Side-chain swaps in a minibinder for an NAD(P)-binding domain

The target is a bacterial NAD(P)-binding domain-containing protein.

Target sequence: MNSIGIIGAGNIGRAFATALGRNNIRSTLSNSRGPESLRDLVAGLGPSIEAGTREEAASKDIVFVAVNWSKLPAALNGLPDFGGRIVIDVNNPI

Starting binder: MVELIKEILIKNADEVREAINRLSFTVRQYRREAEESGESVKFVAVLSVNPDGSFLIRLYRIRR

A model of the two together, with the target as the first chain:
């Protein structure tokens, strides 16, 4: 099983992490505020979901980006593997 | 280089495990190829939620 990271713990990220937790699928949930801000949330999602930093989530085998379009550049800022190319592709909706 | 390699629609939470299994299989195949050629790759799944509550996953391969 590939390791899973999630960047974003807003409505999208919480809904997805909830589904992962129900299925006992391990993942690291992160946001812009830090893992302490997620302590209560992940405690309610089951043992397979842990809180981590953006950097920890971005280091996983598969990285889920769960933020709305307007917040994508800020959520990925400082993560070298996500250069401007990925931001441009996801900010060009049809 | 960023390349879209897979899209998966998850209609409800019951489909999440199967979707993750499909993504994992795809990632394993591409990662094996990259390791054989000595390339560095990373996989990013951009997640969106439709009005009906379904999830769309777009899986990208990023090569350096």
């Amino acid at each position: 099983m590939n390791s899973i990271g999630i960047i974003g713990a807003g409505n999208i990220g919480r809904a997805f992490a909830t589904a992962l937790g129900r299925n006992n699928i391990r993942s690291t949930l992160s946001n812009s505020r830090g893992p302490e801000s997620l302590r209560d949330l992940v405690a309610g999602l089951g043992p397979s979901i842990e809180a981590g930093t953006r950097e920890e989530a971005a280091s996983k085998d598969i990285v889920f980006v769960a933020v709305n379009w307007s917040k994508l550049p800020a959520a990925l800022n400082g993560l070298p593997d996500f250069g401007g190319r990925i931001v441009i592709d996801v900010n060009n909706p049809i | 280089m960023v390349e879209l390699i897979k899209e998966i629609l998850i209609k409800n939470a019951d489909e999440v495990r199967e979707a993750i299994n499909r993504l994992s299989f795809t990632v394993r195949q591409y990662r094996r190829e990259a390791e054989e050629s000595g390339e560095s790759v990373k996989f990013v799944a951009v997640l969106s939620v439709n009005p009906d509550g379904s999830f769309l996953i777009r899986l990208y391969r990023i090569r350096r």

Every structure, gain, loss and tie described here is a computational estimate, not a measurement.

Q: Would you keep or drop a binder carrying A13G, S24T and I62K?

A: Drop it; predicted binding suffers. Binder position 62 trades nonpolar contact with target F82 and I86 for a salt bridge to target D89, plausibly a poor exchange. G13 hydrogen-bonds to target N23, but T24 loses the bond to target N2, and the binder shifts.

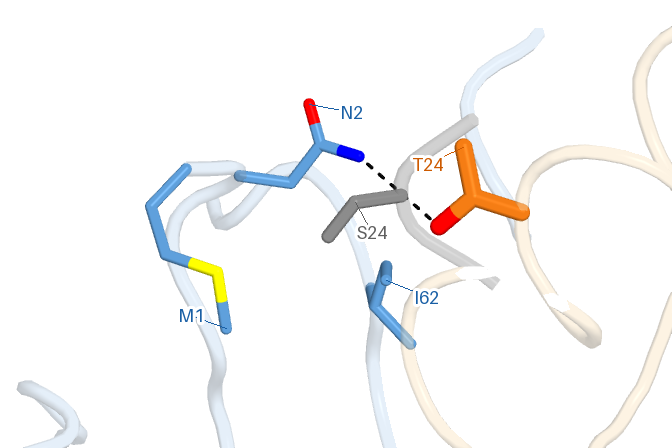
S24T near target M1, N2 and I62, with the old side chain gray, the new one orange and target residues blue. Only one of the repeated predictions is pictured each time, with dashes for its possible hydrogen bonds; some don't hold up in repeat predictions, and the text doesn't count them.

Q: Would V2I with R31K make a stronger or weaker candidate?

A: Neither; the prediction is equivalent, so the starting binder remains the working design. I2 still meets target I86. K31 loses arginine's other contacts with target D61 but keeps the salt bridge, so positive charge may suffice.

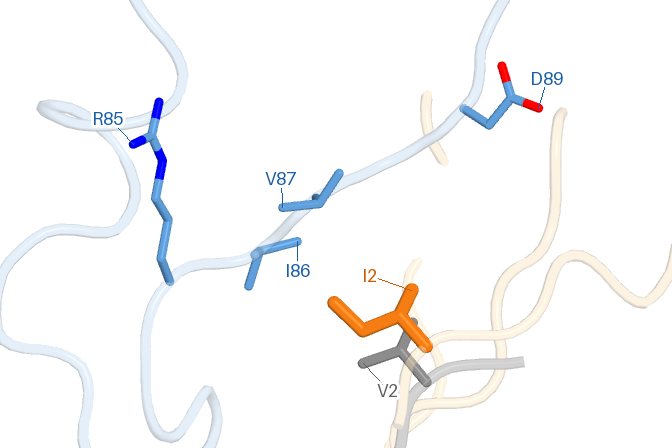
V2I near target R85, I86, V87 and D89.

Q: Does the binder bind better with A45P and F55L?

A: Yes, better by prediction, and both carry forward. Proline has no backbone NH, and P45 gives up the strand hydrogen bond to target V63. It nestles against that residue instead, keeping its contact with target F64 and bond to V65. L55 covers target A15 and F16 as phenylalanine did. The binder also repositions, and neither swap can take sole credit.

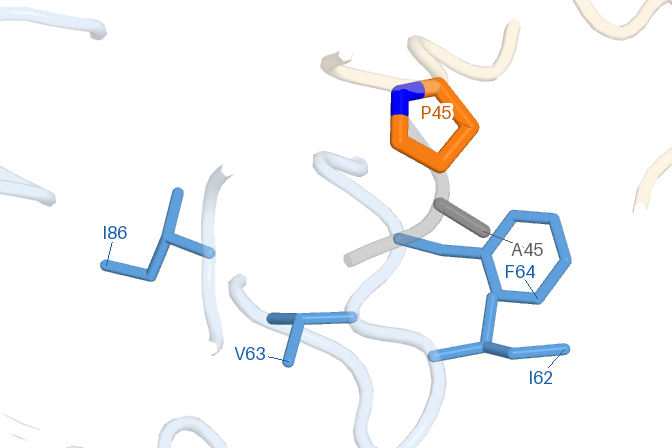
A45P near target I62, V63, F64 and I86.

Q: Would you keep or drop R17Q with L23F?

A: Drop it; predicted binding suffers badly, with no reliable complex emerging. Binder R17 bonded to the backbone of target N23 and lay against I25, while binder L23 met target F64. Glutamine may be too short, or phenylalanine too bulky.

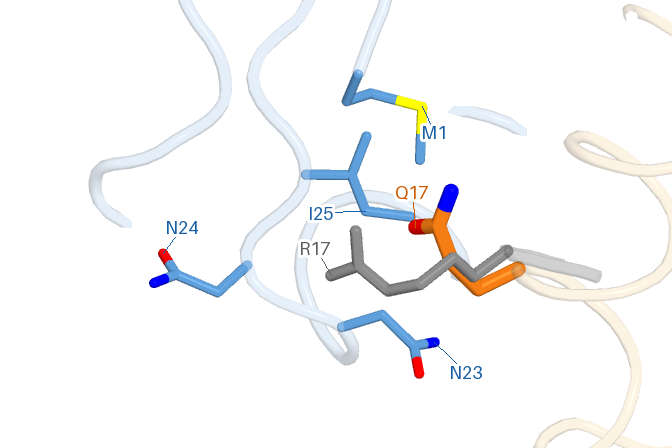
R17Q laid onto the earlier pose, near target M1, N23, N24 and I25.

Q: Is a variant with A13S and V49L stronger or weaker?

A: Stronger, the prediction suggests, and it becomes the working design. S13 retains alanine's contacts with target A19 and N23. V49 reached only target I12, whereas the longer leucine also covers N11 and A15. That broader coverage of the target helix is a likely, though unproven, explanation.

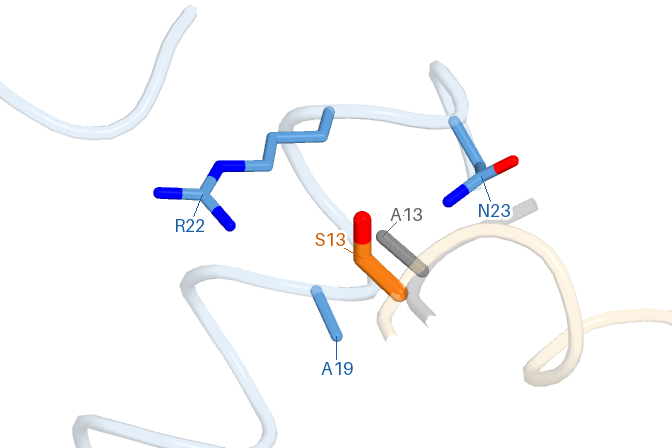
A13S near target A19, R22 and N23.

Q: Do V16I, I20L and S54G improve binding?

A: No, it is predicted to be much worse. I16 keeps valine's partners, G54 stays off the interface, and L20 exchanges target M1 for F64. The binder shifts, and its L49 loses target N11. Small shape changes may disturb the helix's fit, or glycine may loosen the binder's strand.

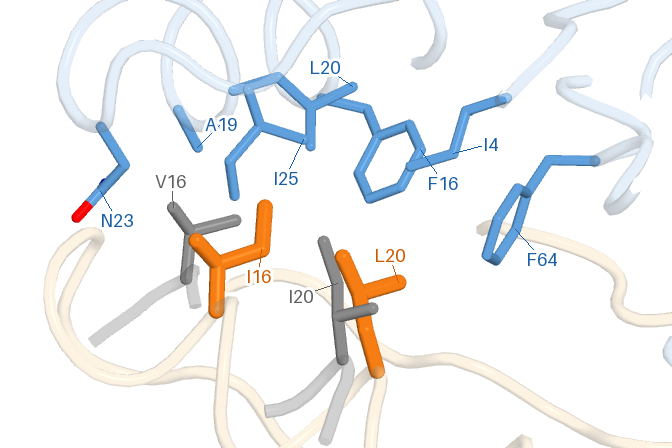
I20L and V16I near target I4, F16, A19, L20 and F64.

Q: Would you keep or drop F43Y with V44F?

A: Drop it; modelled binding declines. V44 sat against target L76 and V87, but the larger phenylalanine only grazes the surface, suggesting a poor fit. Y43 loses the faint contacts its predecessor had.

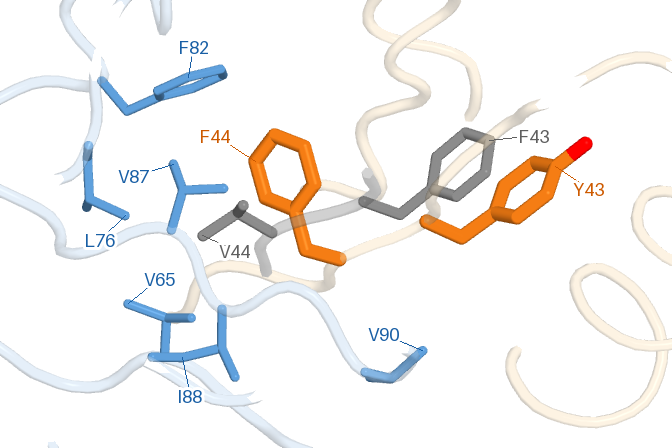
V44F and F43Y near target L76, F82, V87 and I88.

Q: Would S24E and L47V give a stronger or weaker candidate?

A: Neither; it looks equivalent in the model, so neither is kept. E24 gains a hydrogen bond to target N2. V47 preserves leucine's contacts with target F16, F64, V65 and A66 and adds I12. Binder V16 loses target F16 and L20, perhaps offsetting those gains.

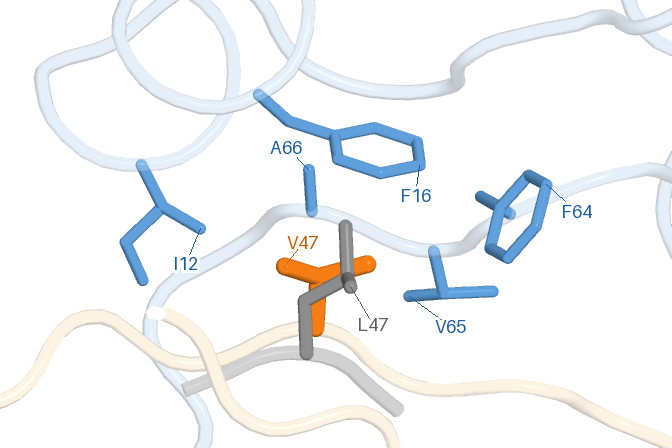
L47V near target I12, F16, F64, V65 and A66.

Q: Does the binder do better with F43M and L49E?

A: No, predicted binding is worse, although M43 adds a backbone bond to target V87. Where L49 covered target N11, I12 and A15, glutamate just brushes I12. A charge probably suits this largely nonpolar patch poorly.

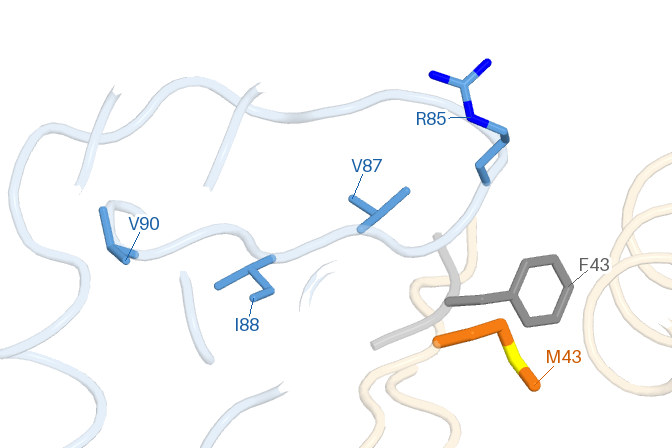
F43M near target R85, V87, I88 and V90.

Q: Would you keep or drop D14L, S40D and L47F?

A: Drop them; the prediction is far worse and yields no dependable pose. Binder D14 and S40 were peripheral, while L47 sat among target F16, F64 and A66. Valine was tolerated there, so an aromatic ring may overfill the space, though the other swaps could contribute.

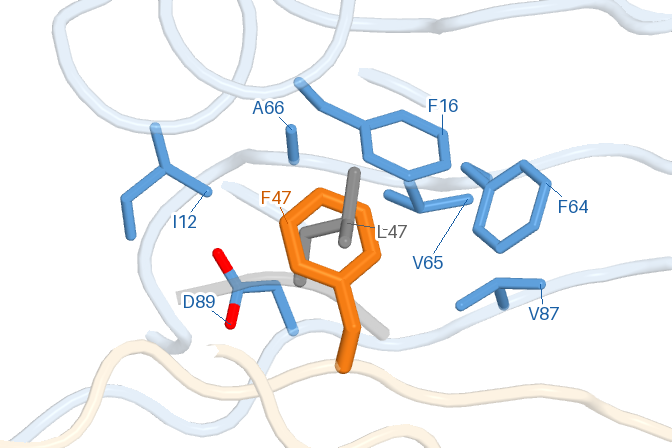
L47F near target I12, F16, F64, V65 and A66.

Q: Would L23F, R28L and F43L make the candidate stronger or weaker?

A: Much weaker, the model suggests. F23 adds target I62 to its contact with F64, while L28 and L43 hardly engage. Binder V16 loses target F16 and L20. Both trials containing L23F fare badly, hinting that the ring unseats the helix, though neither isolates it.

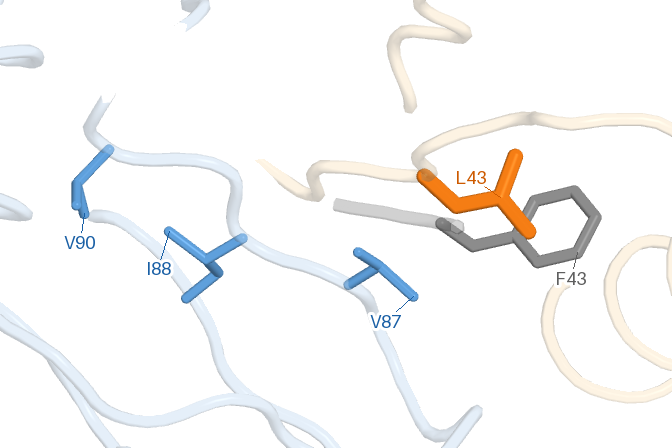
F43L near target V87, I88 and V90.

Q: Is binding better with V2A, A34I and V46Q?

A: No, worse by prediction. A2 loses a marginal contact, and I34 gains target V90 as binder E35 loses it. Q46 leaves target L72 for W69, so replacing a nonpolar contact with a polar amide may be the cost.

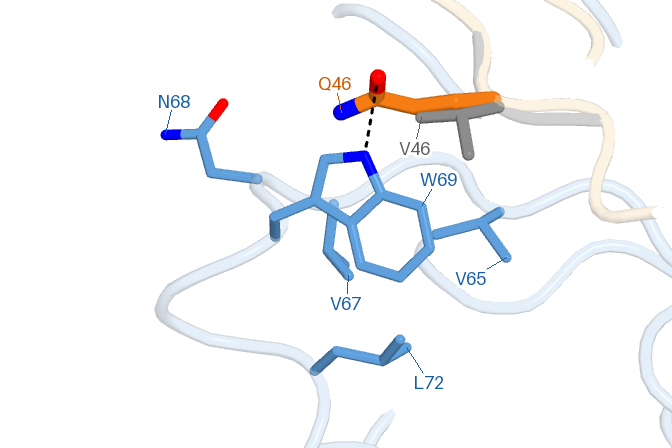
V46Q near target V65, V67, W69 and L72.

Q: Would you keep or drop S24E with I57R?

A: Drop it; predicted binding falls sharply, and the binder finds no convincing placement. S24E was tolerated earlier, which points toward I57R. Isoleucine rested on target F64, where burying a charge would be costly.

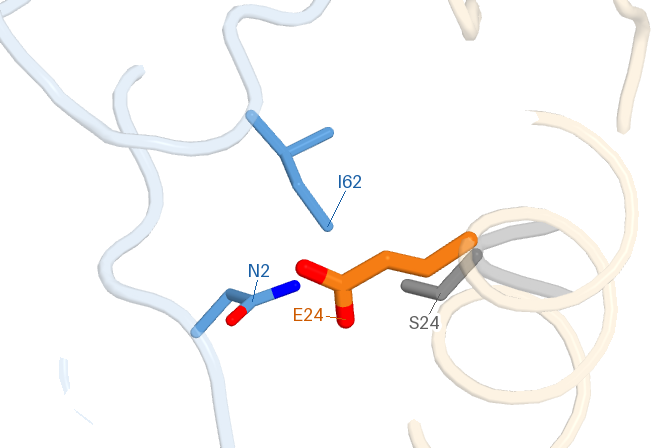
S24E laid onto the earlier pose, near target N2 and I62.

Q: Is a variant with I20Y, I62A and R64F stronger or weaker?

A: Weaker, it seems from the prediction. Y20 keeps target M1 and I4, adds I62 and bonds to the backbone of N2. Binder F64 gains target D89, but A62 no longer reaches target L76. That lost nonpolar contact and a shifted pose may outweigh the additions.

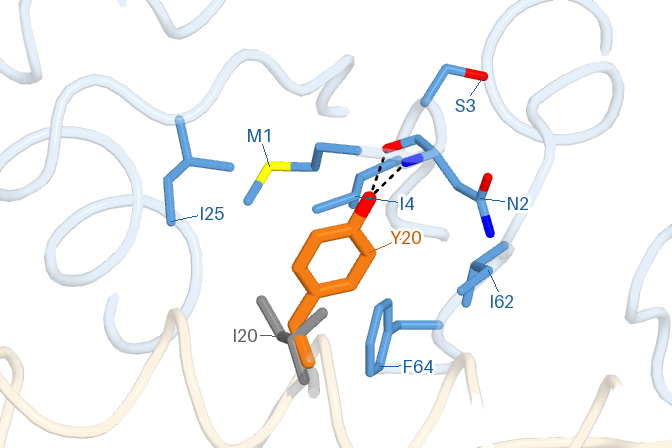
I20Y near target M1, N2, I4, I62 and F64.

Q: Do S40K, P45M and Y60A help binding?

A: No, computed binding is worse. K40 and A60 lose light contacts. M45 restores the backbone bond to target V63, but its side chain moves from V63 to target I62. The binder shifts and its L23 loses target F64, possibly costing more than the bond returns.

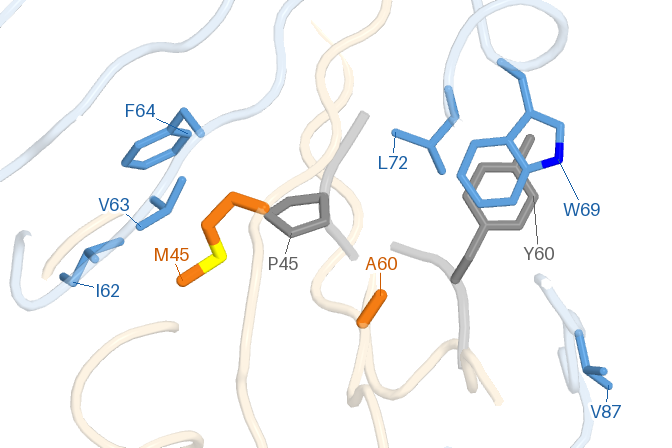
P45M and Y60A near target I62, V63, F64, W69 and L72.

Q: Would you keep or drop E35K with K42H?

A: Either way; predicted binding hardly moves, and the working design stands. The swaps give up contacts with target V90 and V87, respectively, suggesting that these contribute little.

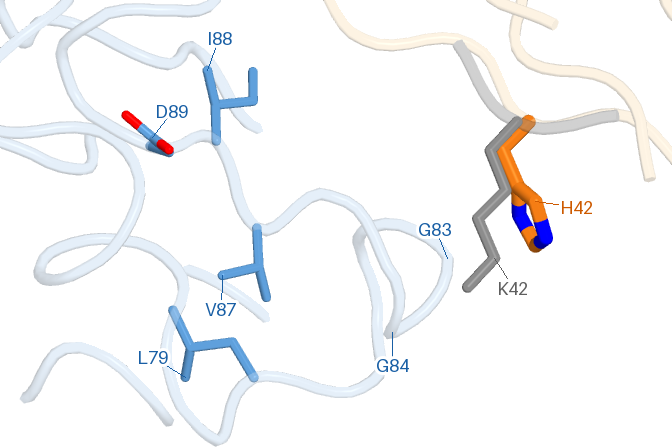
K42H near target L79, V87, I88 and D89.

Q: Would L4V, V27I and Y60L make a stronger or weaker candidate?

A: Stronger, by prediction, and all three carry forward. V4 stays clear of the target, I27 leaves target I88 to graze I62, and L60 lightly touches target L72 and L76 instead of W69 and L72. These contacts explain little. The benefit may be indirect, since binder S24 now bonds to target N2 and binder K42 settles against target D81 and F82.

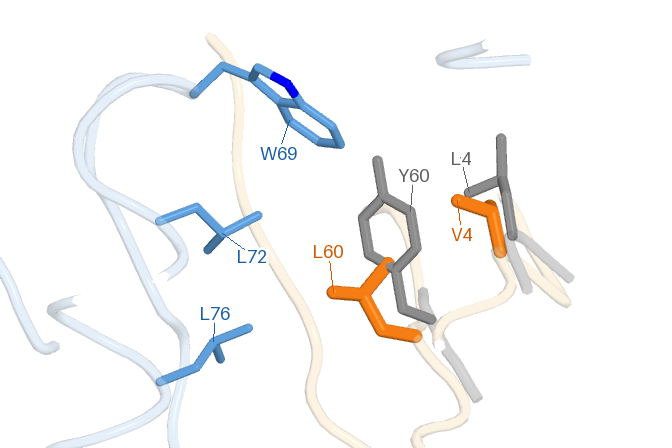
Y60L and L4V, with target W69, L72 and L76.

Q: Does the binder bind better with S13Q and P45M?

A: No, the prediction is far worse. Q13 adds a hydrogen bond to target R22, and M45 again regains the V63 backbone bond while leaning toward target I62. The contacts do not explain the drop, but two setbacks with methionine suggest that compact, rigid proline fits better.

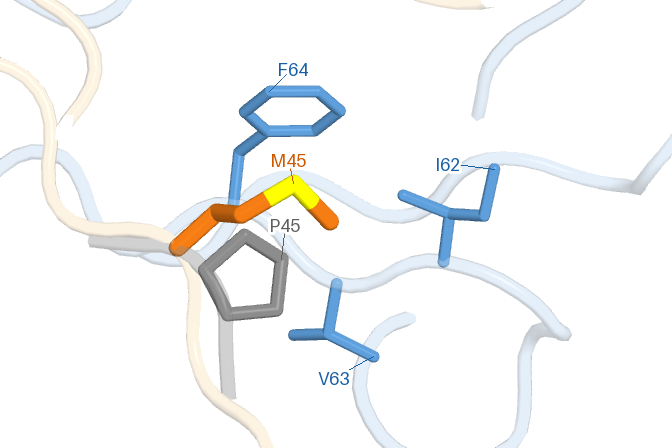
P45M near target I62, V63 and F64.

Q: Would you keep or drop S48R with L49M?

A: Either way; expected binding is about the same, so they are left out. S48 only skimmed target I12, whereas arginine bonds to the backbone of target V67 and I94. M49 keeps target I12 but loses N11 and A15, so gain and loss may cancel.

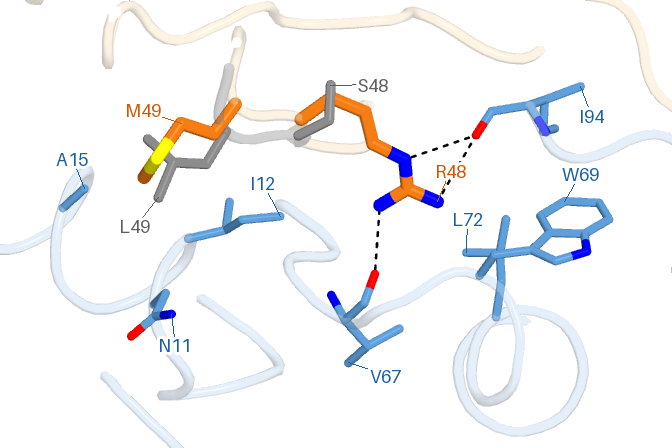
L49M and S48R near target N11, I12, A15, V67 and I94.

The best design combines L4V, A13S, V27I, A45P, V49L, F55L and Y60L. It is predicted to bind far better than the start, with a confidently modelled interface.

Final binder: MVEVIKEILIKNSDEVREAINRLSFTIRQYRREAEESGESVKFVPVLSLNPDGSLLIRLLRIRR

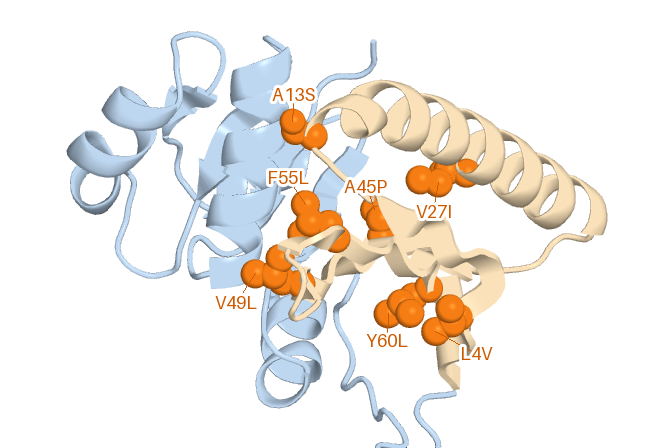
The final complex, with the target pale blue, the binder pale orange and changed side chains as orange spheres.

The predictions favor a binder strand that pairs with target V65, surrounded by modestly sized nonpolar side chains. Binder P45, L23, I57 and leucine or valine at 47 gather around target F64. Binder L49 and L55 cover the helix bearing target I12, A15 and F16, while binder V44, V46 and I62 meet target L72, L76 and F82. On the binder helix, the favored set is V16 against target F16, A19 and L20, I20 against target M1 and I4, and small S13 and long R17 hydrogen-bonding to target N23.

Although swaps were always tested in groups, the predictions argue against aromatic rings at binder positions 20, 23, 44 and 47, charges at 49, 57 and 62, methionine at 45 and glutamine at 46. They allow more freedom at polar edge positions such as 24, 31, 35 and 42, and seem to reward a snug nonpolar fit over extra hydrogen bonds.